Nanobody replacements against a UTP6 homolog

A tryptophan on a helix, flanked by histidine, methionine and lysine, is the landmark of this site. The target is a U3 small nucleolar RNA-associated protein 6 (UTP6) homolog C-terminal domain-containing protein from bony vertebrates, possibly just one domain of it. All structures and binding effects here are computational predictions, with no experimental measurements behind them.

Target sequence: MEMKEKYLDWSYRTGGYKKARKTFTSLHESRPFSKAFFTRMIEIEKEQELPKISNLRDYYERALREFGSTDNELWLSYIREELSPRGNPENCGKIHWRAMKSLEGQCVENFVSQYTLLQTGHI

Starting nanobody sequence: QVQLQESGGGLVQAGGSLRLSCAASGSIPEDPLVTWYRQAPGKQREWVATMIPGLPDKYASSVEGRFTLSRDNAKNTVYLQMNSLKPEDTAVYYCNLFNERASYWGQGTQVTVSS

Predicted complex (target, then binder):
């Protein structure tokens, strides 16, 4: 369902971050979800002058509850977030360990290929 | 703190079998994942298989059905049984043991599959 993402985007464009946060909170417990709902809120947070890492972690954790068995890109994005100046690189080992446990076998293969590139510092 | 030693590599003809061992010594961390990787000359390291405590083991598509993980807890050793070997399986095989806090690598064992 893409209606939640559209409503979130509209909330941000008309009422700014505060309204977007209220909209996200009102909708973040009700299925069905799309990936776009979570990724749009991550984008909105990162557009702020001082993004809060605790909020970003919450958004990633919620997205991974829904899509973590198949979406290796979300796991990689979360690792990239912890490697950013606002994150804590020590958390990357736990995220990697969780991804290996959570992803279905074919998705593990894709994740490891991309994680190897990330470890070389170019993606 | 943990040392890993791979063994069991060698030269084998296509269609043959080998069993690799990854023996761990020292203070083994909690809830470890044991993962086999392989690297052929001039190629990127690739994932082969992961042993996950309490969950089904996971295998790369290129080896599923031919390779099987097992372990001997008394010896702190994980095994990779490699059957129906192909020349494409030729590589140095590395064992990695890790959890959320620590990661350890062995030095690798060479597997060569001739046609």

Numbering runs sequentially along each chain, without an antibody scheme. At the start, the binder's CDR1 and CDR3 loops meet that tryptophan, target W97, while CDR2 lies by target M100, K101 and L103. Binder framework residues W47 and S61 reach the neighbouring stretch around target E109. Every replacement is in the binder, and each variant is built on and compared with the baseline, the best design so far.

1. Q: L55 in CDR2 grazes target K101, and F98 in CDR3 packs against target H96 and W97. If L55M+F98W were the only difference from the baseline, would predicted binding remain the same? A: No, it would fall sharply, and no reliable pose emerges. Tryptophan's larger ring system may crowd the target's rings, but the methionine could also contribute.

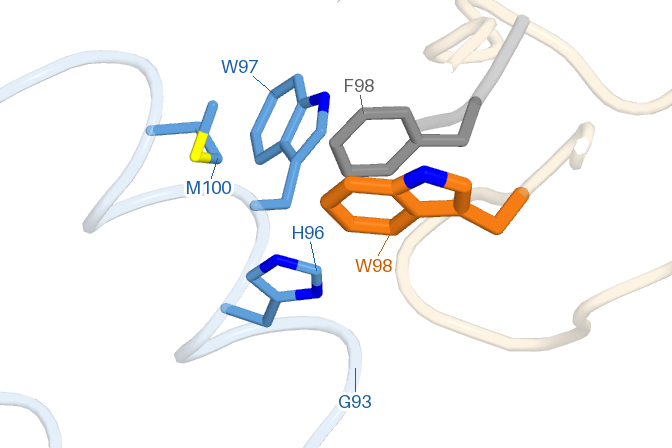
F98W beside target G93, H96, W97 and M100, with the old side chain gray, the new one orange and target residues blue. Dashes in these pictures mark polar contacts in a single prediction; the discussion ignores those that don't recur across predictions.

2. Q: L33 in CDR1 rests on target W97 and K101, and L55 only brushes K101. Does L33H+L55Q favour binding or disfavour it? A: The prediction favours it, and both replacements enter the baseline. H33 keeps the leucine's partners, while Q55 packs on K101 and hydrogen-bonds to its backbone. Binder T50 gains contact with target M100, and binder Q44 leaves target T116. A ring against tryptophan and an amide against exposed backbone are both plausible gains, though their shares cannot be separated.

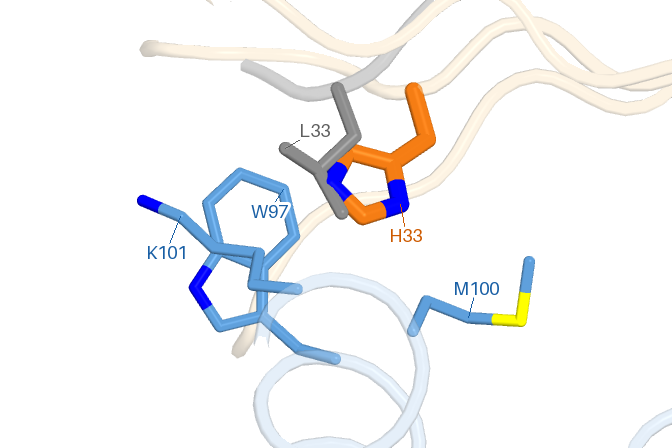
L33H with target W97, M100 and K101.

3. Q: K58 in CDR2 hydrogen-bonds to the backbone of target M100 and L103 and lies against target V108. After K58I, does predicted binding go down? A: Yes, steeply, and the binder can no longer be placed with confidence. Lysine's amine suits the free carbonyls typical of a helix end. Isoleucine is shorter and cannot donate those bonds, which probably explains much of the loss.

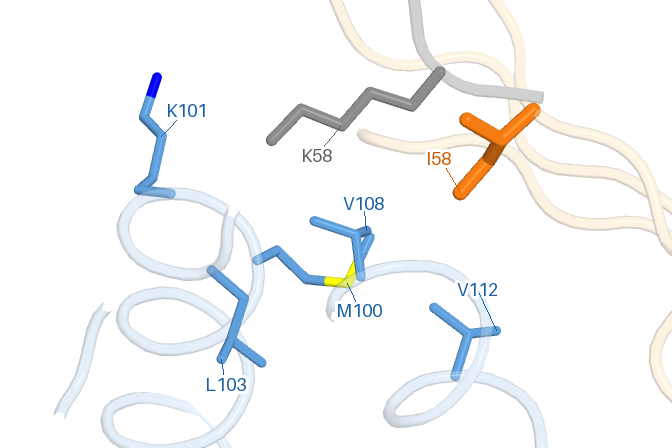
K58I with target M100, K101, L103, V108 and V112.

4. Q: F98 sits against target H96 and W97, and its CDR3 neighbour N99 scarcely reaches W97. If you tried F98I+N99Y, what outcome for binding would you anticipate? A: A large predicted decline, with no dependable pose. One position loses a flat aromatic face and the other gains bulk, so either could be responsible.

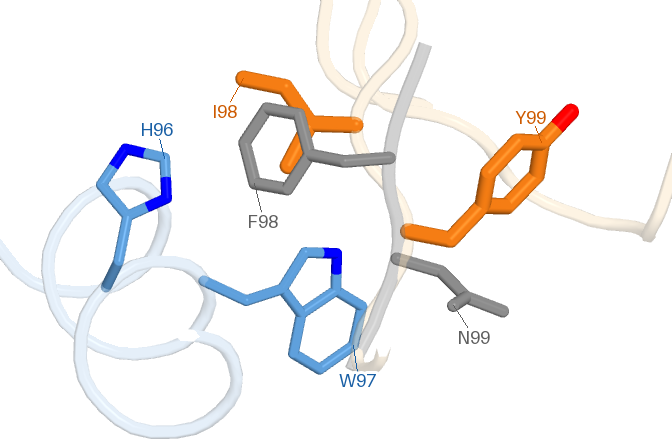
F98I+N99Y with target H96 and W97.

5. Q: H33 packs against target W97 and K101, and Q55 bonds to the K101 backbone. With H33S+Q55L as the only difference, would predicted binding remain the same? A: No, it would drop greatly, leaving the pose uncertain. Serine is probably too small to cover W97, and leucine gives up the hydrogen bond. The starting design holds a pose with L55, which casts suspicion on the serine without isolating it.

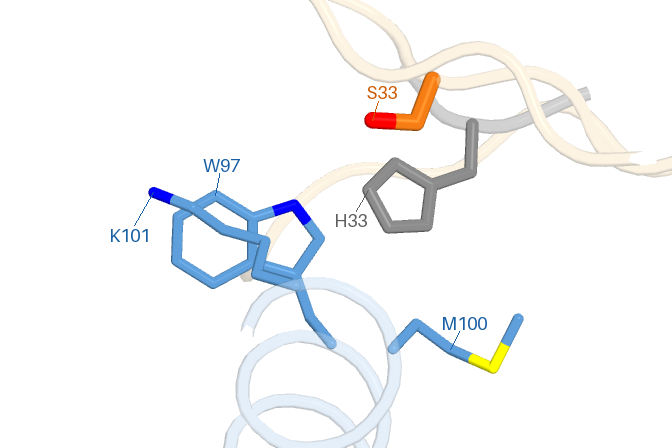
H33S with target W97, M100 and K101.

6. Q: N99 makes only glancing contact with target W97. Does N99Y alone favour binding or disfavour it? A: It strongly disfavours predicted binding, and no convincing complex forms. So slight a contact does not explain this; asparagine may help shape CDR3, or tyrosine may not fit. Because N99Y is damaging by itself, variant 4 says little about F98I.

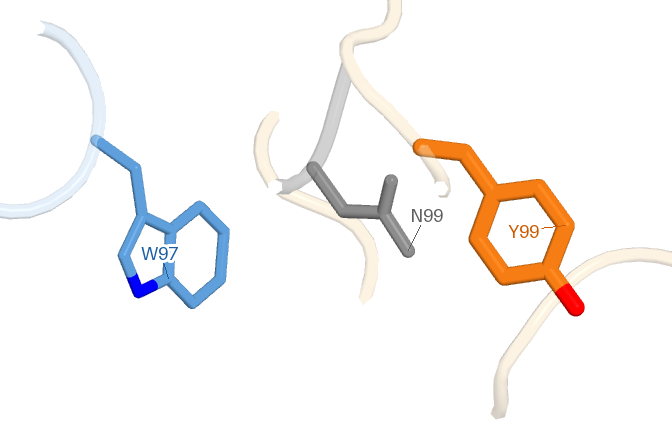
N99Y near target W97, with the variant laid onto the earlier design's pose.

7. Q: I52 in CDR2 nestles against target M100 and K101, and K58 bonds to the target backbone nearby. Does predicted binding go down after I52P+K58Y? A: Yes, a long way, and no pose is trustworthy. Proline may distort CDR2, while tyrosine replaces a flexible, charged donor with a rigid ring. The damage cannot be assigned to either alone.

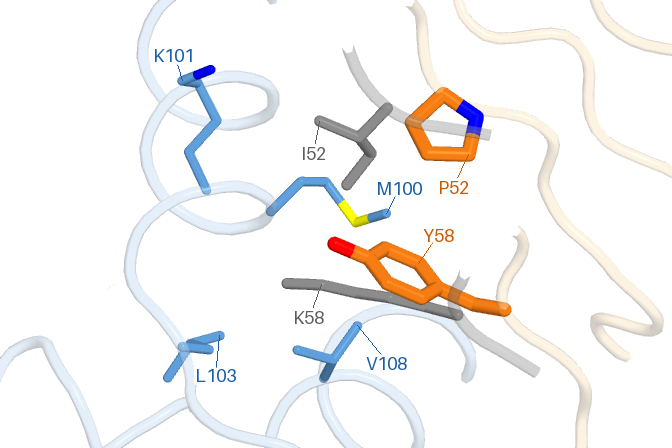
I52P+K58Y with target M100, K101, L103 and V108.

8. Q: H33 contacts target W97 and K101, while K58 engages target M100, L103 and V108. What would you anticipate for binding from H33F+K58V? A: A clear predicted decline, with a shifted pose. F33 packs on W97, M100 and K101, but V58 only skims target G105 and V108. Binder F98 gains target M100, and binder E100 forms a salt bridge with target K94. Meanwhile, binder W47 loses V108 and binder S61 loses a hydrogen bond to target E109. The added contacts apparently cannot offset the missing lysine bonds and loosened framework.

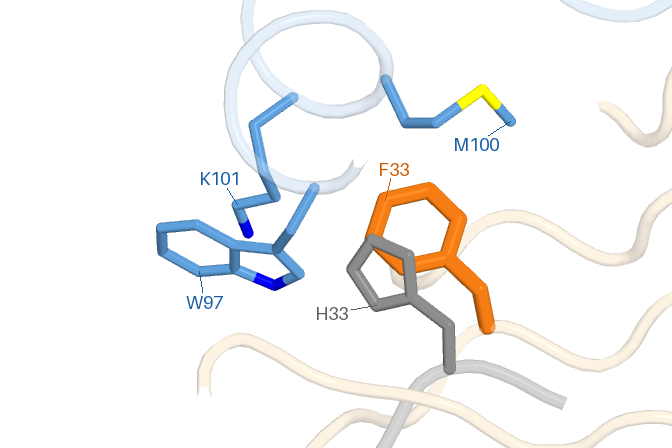
H33F with target W97, M100 and K101.

9. Q: D31 in CDR1 lightly touches target W97, and F98 packs on target H96 and W97. If only D31Q+F98W changed, would predicted binding remain the same? A: No, it would decrease greatly, without a credible pose. F98W also appears in variant 1, which suggests tryptophan is too large here, although both times it comes with another replacement.

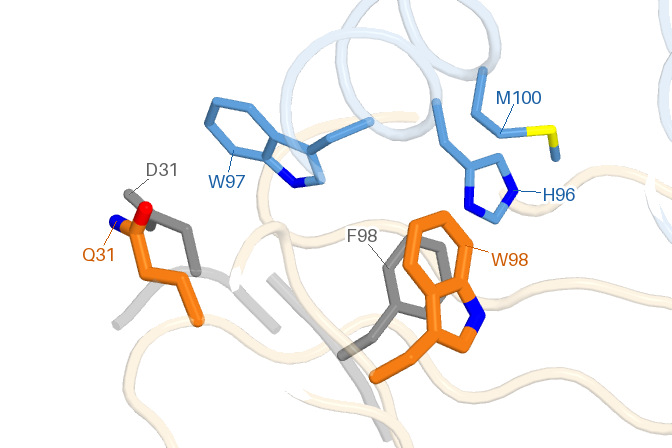
D31Q+F98W with target H96, W97 and M100.

10. Q: H33 and Q55 both lie against target K101, and H33 also covers target W97. Does H33P+Q55L favour binding or disfavour it? A: The prediction disfavours it heavily and settles on no firm pose. Proline offers little reach and may bend CDR1. As in variant 5, the glutamine's hydrogen bond is removed too, so the cause remains mixed.

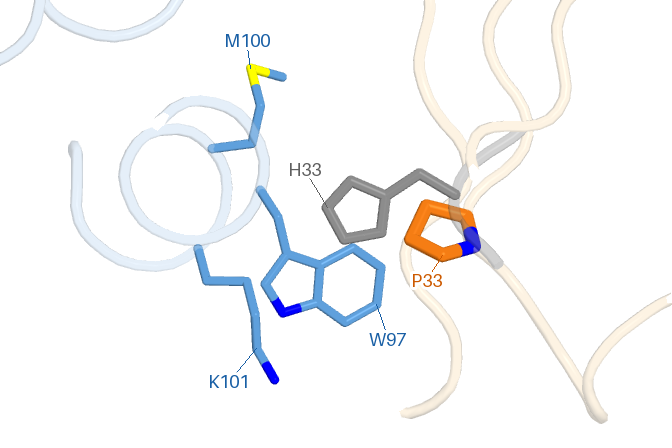
H33P near target W97, M100 and K101, with the variant laid onto the earlier design's pose.

11. Q: I52 packs against target M100 and K101. After I52F, does predicted binding go down? A: Yes, severely, and a reliable pose is lost. Both side chains are hydrophobic, so shape is the likely issue: the space against this helix seems to suit a compact, branched residue better than a broad ring.

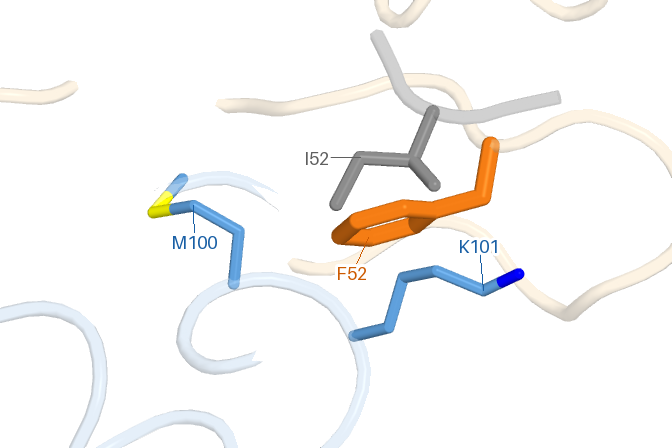
I52F with target M100 and K101.

12. Q: Binder E100 in CDR3 rests against target K94 and W97. If you tried E100P, what would you anticipate for binding? A: A predicted improvement, and E100P joins the baseline. P100 touches the same residues, so the contacts alone do not explain the gain. Proline may stiffen CDR3 in a useful shape while laying its ring against W97. A negative charge beside K94 appears dispensable.

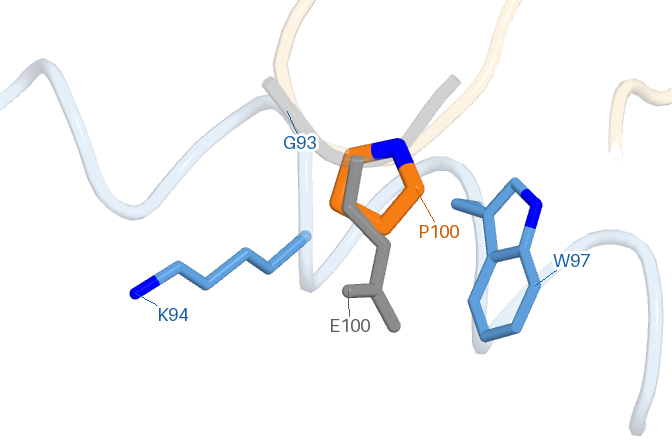
E100P with target G93, K94 and W97.

13. Q: In this baseline, D31 hydrogen-bonds through its backbone to target W97. With D31E as the only difference, would predicted binding remain the same? A: Yes, about the same, and the baseline keeps D31. E31 retains the bond and adds packing on W97, while binder Q44 loses touch with target L117. Keeping both the charge and the backbone bond probably makes the extra length unimportant.

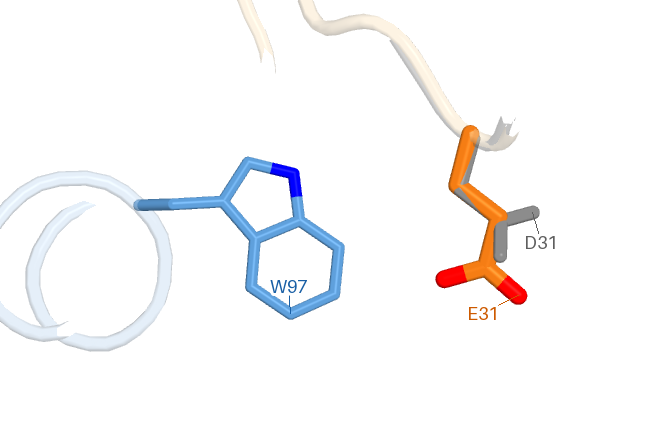
D31E with target W97.

14. Q: D31 has its backbone bond to target W97, and I52 leans on target K101. Does D31T+I52L favour binding or disfavour it? A: It strongly disfavours predicted binding, although a pose survives. T31 keeps the bond, but L52 merely grazes target M100 and K101, and binder Q44 leaves target L117. Leucine branches farther from the backbone than isoleucine, and its looser fit is the likelier cause, though threonine may contribute.

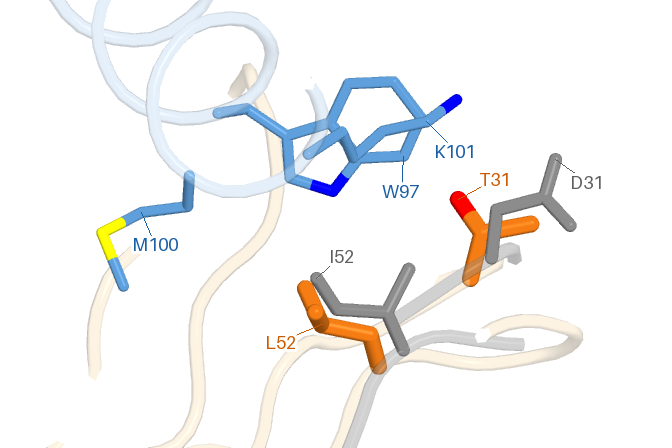
D31T+I52L with target W97, M100 and K101.

15. Q: D31 bonds to target W97, which N99 hardly reaches. Does predicted binding go down after D31Q+N99Q? A: Yes, drastically, with no dependable placement. The old contacts offer little explanation. Even a slightly longer amide at position 99 may upset CDR3, but D31Q also features in variant 9, so losing that negative charge could matter too.

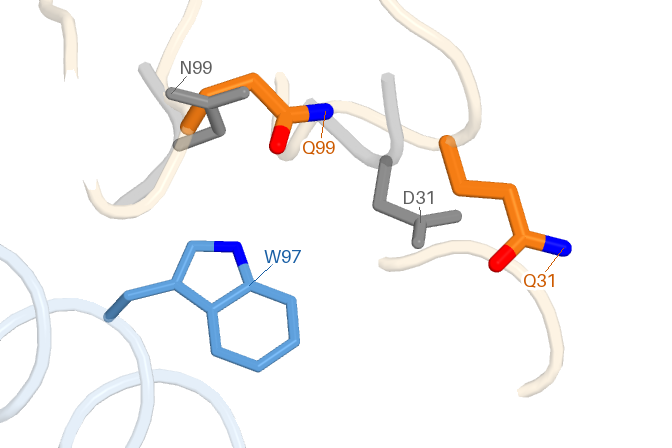
D31Q+N99Q with target W97.

16. Q: I52 contacts target K101, and P100 contacts target K94 and W97. What would you anticipate for binding from I52Y+P100M? A: A large predicted decline, and no pose to rely on. Tyrosine resembles the phenylalanine that is damaging by itself at position 52, so it may suffice. Any cost of exchanging proline for flexible methionine is hidden.

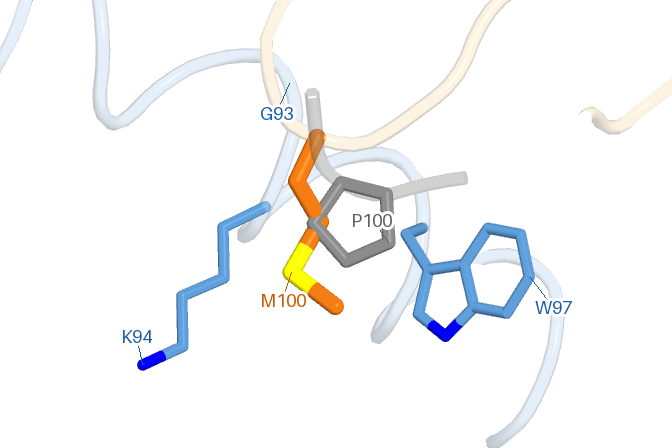
P100M with target G93, K94 and W97.

17. Q: P32 in CDR1 has no lasting target contact, and F98 packs on target H96 and W97. If P32Y+F98Y were the only difference, would predicted binding remain the same? A: No, it would increase, and both replacements enter the baseline. Y98 keeps the same partners, and Y32 still makes no consistent contact. Tyrosine preserves the ring at position 98 while adding polarity, and replacing P32 may let CDR1 settle differently. These contacts do not show which helps.

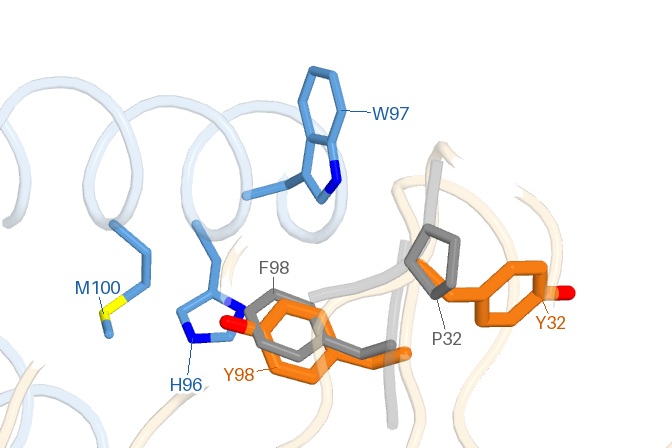
P32Y+F98Y with target H96, W97 and M100.

18. Q: I52 packs on target M100 and K101, and binder P100 on target K94 and W97. Does I52L+P100L favour binding or disfavour it? A: It greatly disfavours predicted binding, and the pose becomes unreliable. I52L is already suspect from variant 14, and removing proline may also loosen CDR3, but neither effect is isolated.

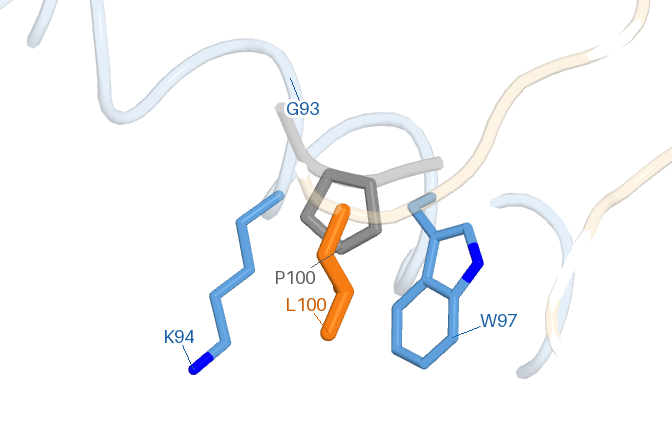
P100L near target G93, K94 and W97, with the variant laid onto the earlier design's pose.

The best design overall is variant 17, carrying P32Y+L33H+L55Q+F98Y+E100P. Its predicted binding is far better than the starting design's, and its interface is modelled with confidence.

Final sequence: QVQLQESGGGLVQAGGSLRLSCAASGSIPEDYHVTWYRQAPGKQREWVATMIPGQPDKYASSVEGRFTLSRDNAKNTVYLQMNSLKPEDTAVYYCNLYNPRASYWGQGTQVTVSS

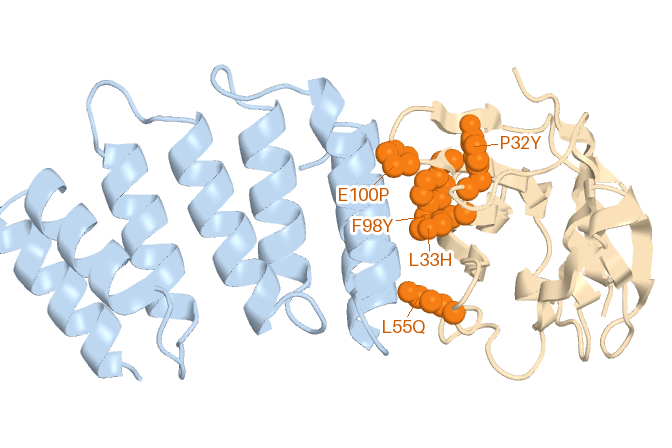
The whole final complex, with the target pale blue, the binder pale orange and side chains that differ from the start as orange spheres.

The predictions favour a binder that surrounds target W97 with modestly sized rings. Histidine at binder position 33 packs on it and, in the final design, hydrogen-bonds to it. Tyrosine or phenylalanine at 98 also covers target H96, and proline at 100 also meets target K94. Aspartate or glutamate at 31 preserves a backbone bond to W97. Tyrosine at 32 belongs to the favoured combination without a direct role in contact.

Around target M100, K101 and L103, the predictions favour close fit and hydrogen bonds to the backbone: isoleucine at binder position 52, glutamine at 55 and lysine at 58. Binder T50 on target M100, and framework W47, S61 and Q44 along target V108, E109, V112 and L117, complete the interface, though none is varied here.

The clearest replacements to avoid are I52F, K58I and N99Y, each predicted to be very damaging alone. Other departures from I52, K58 or N99, serine or proline at 33, tryptophan at 98 and glutamine at 31 also look unfavourable, but that evidence comes only from paired replacements.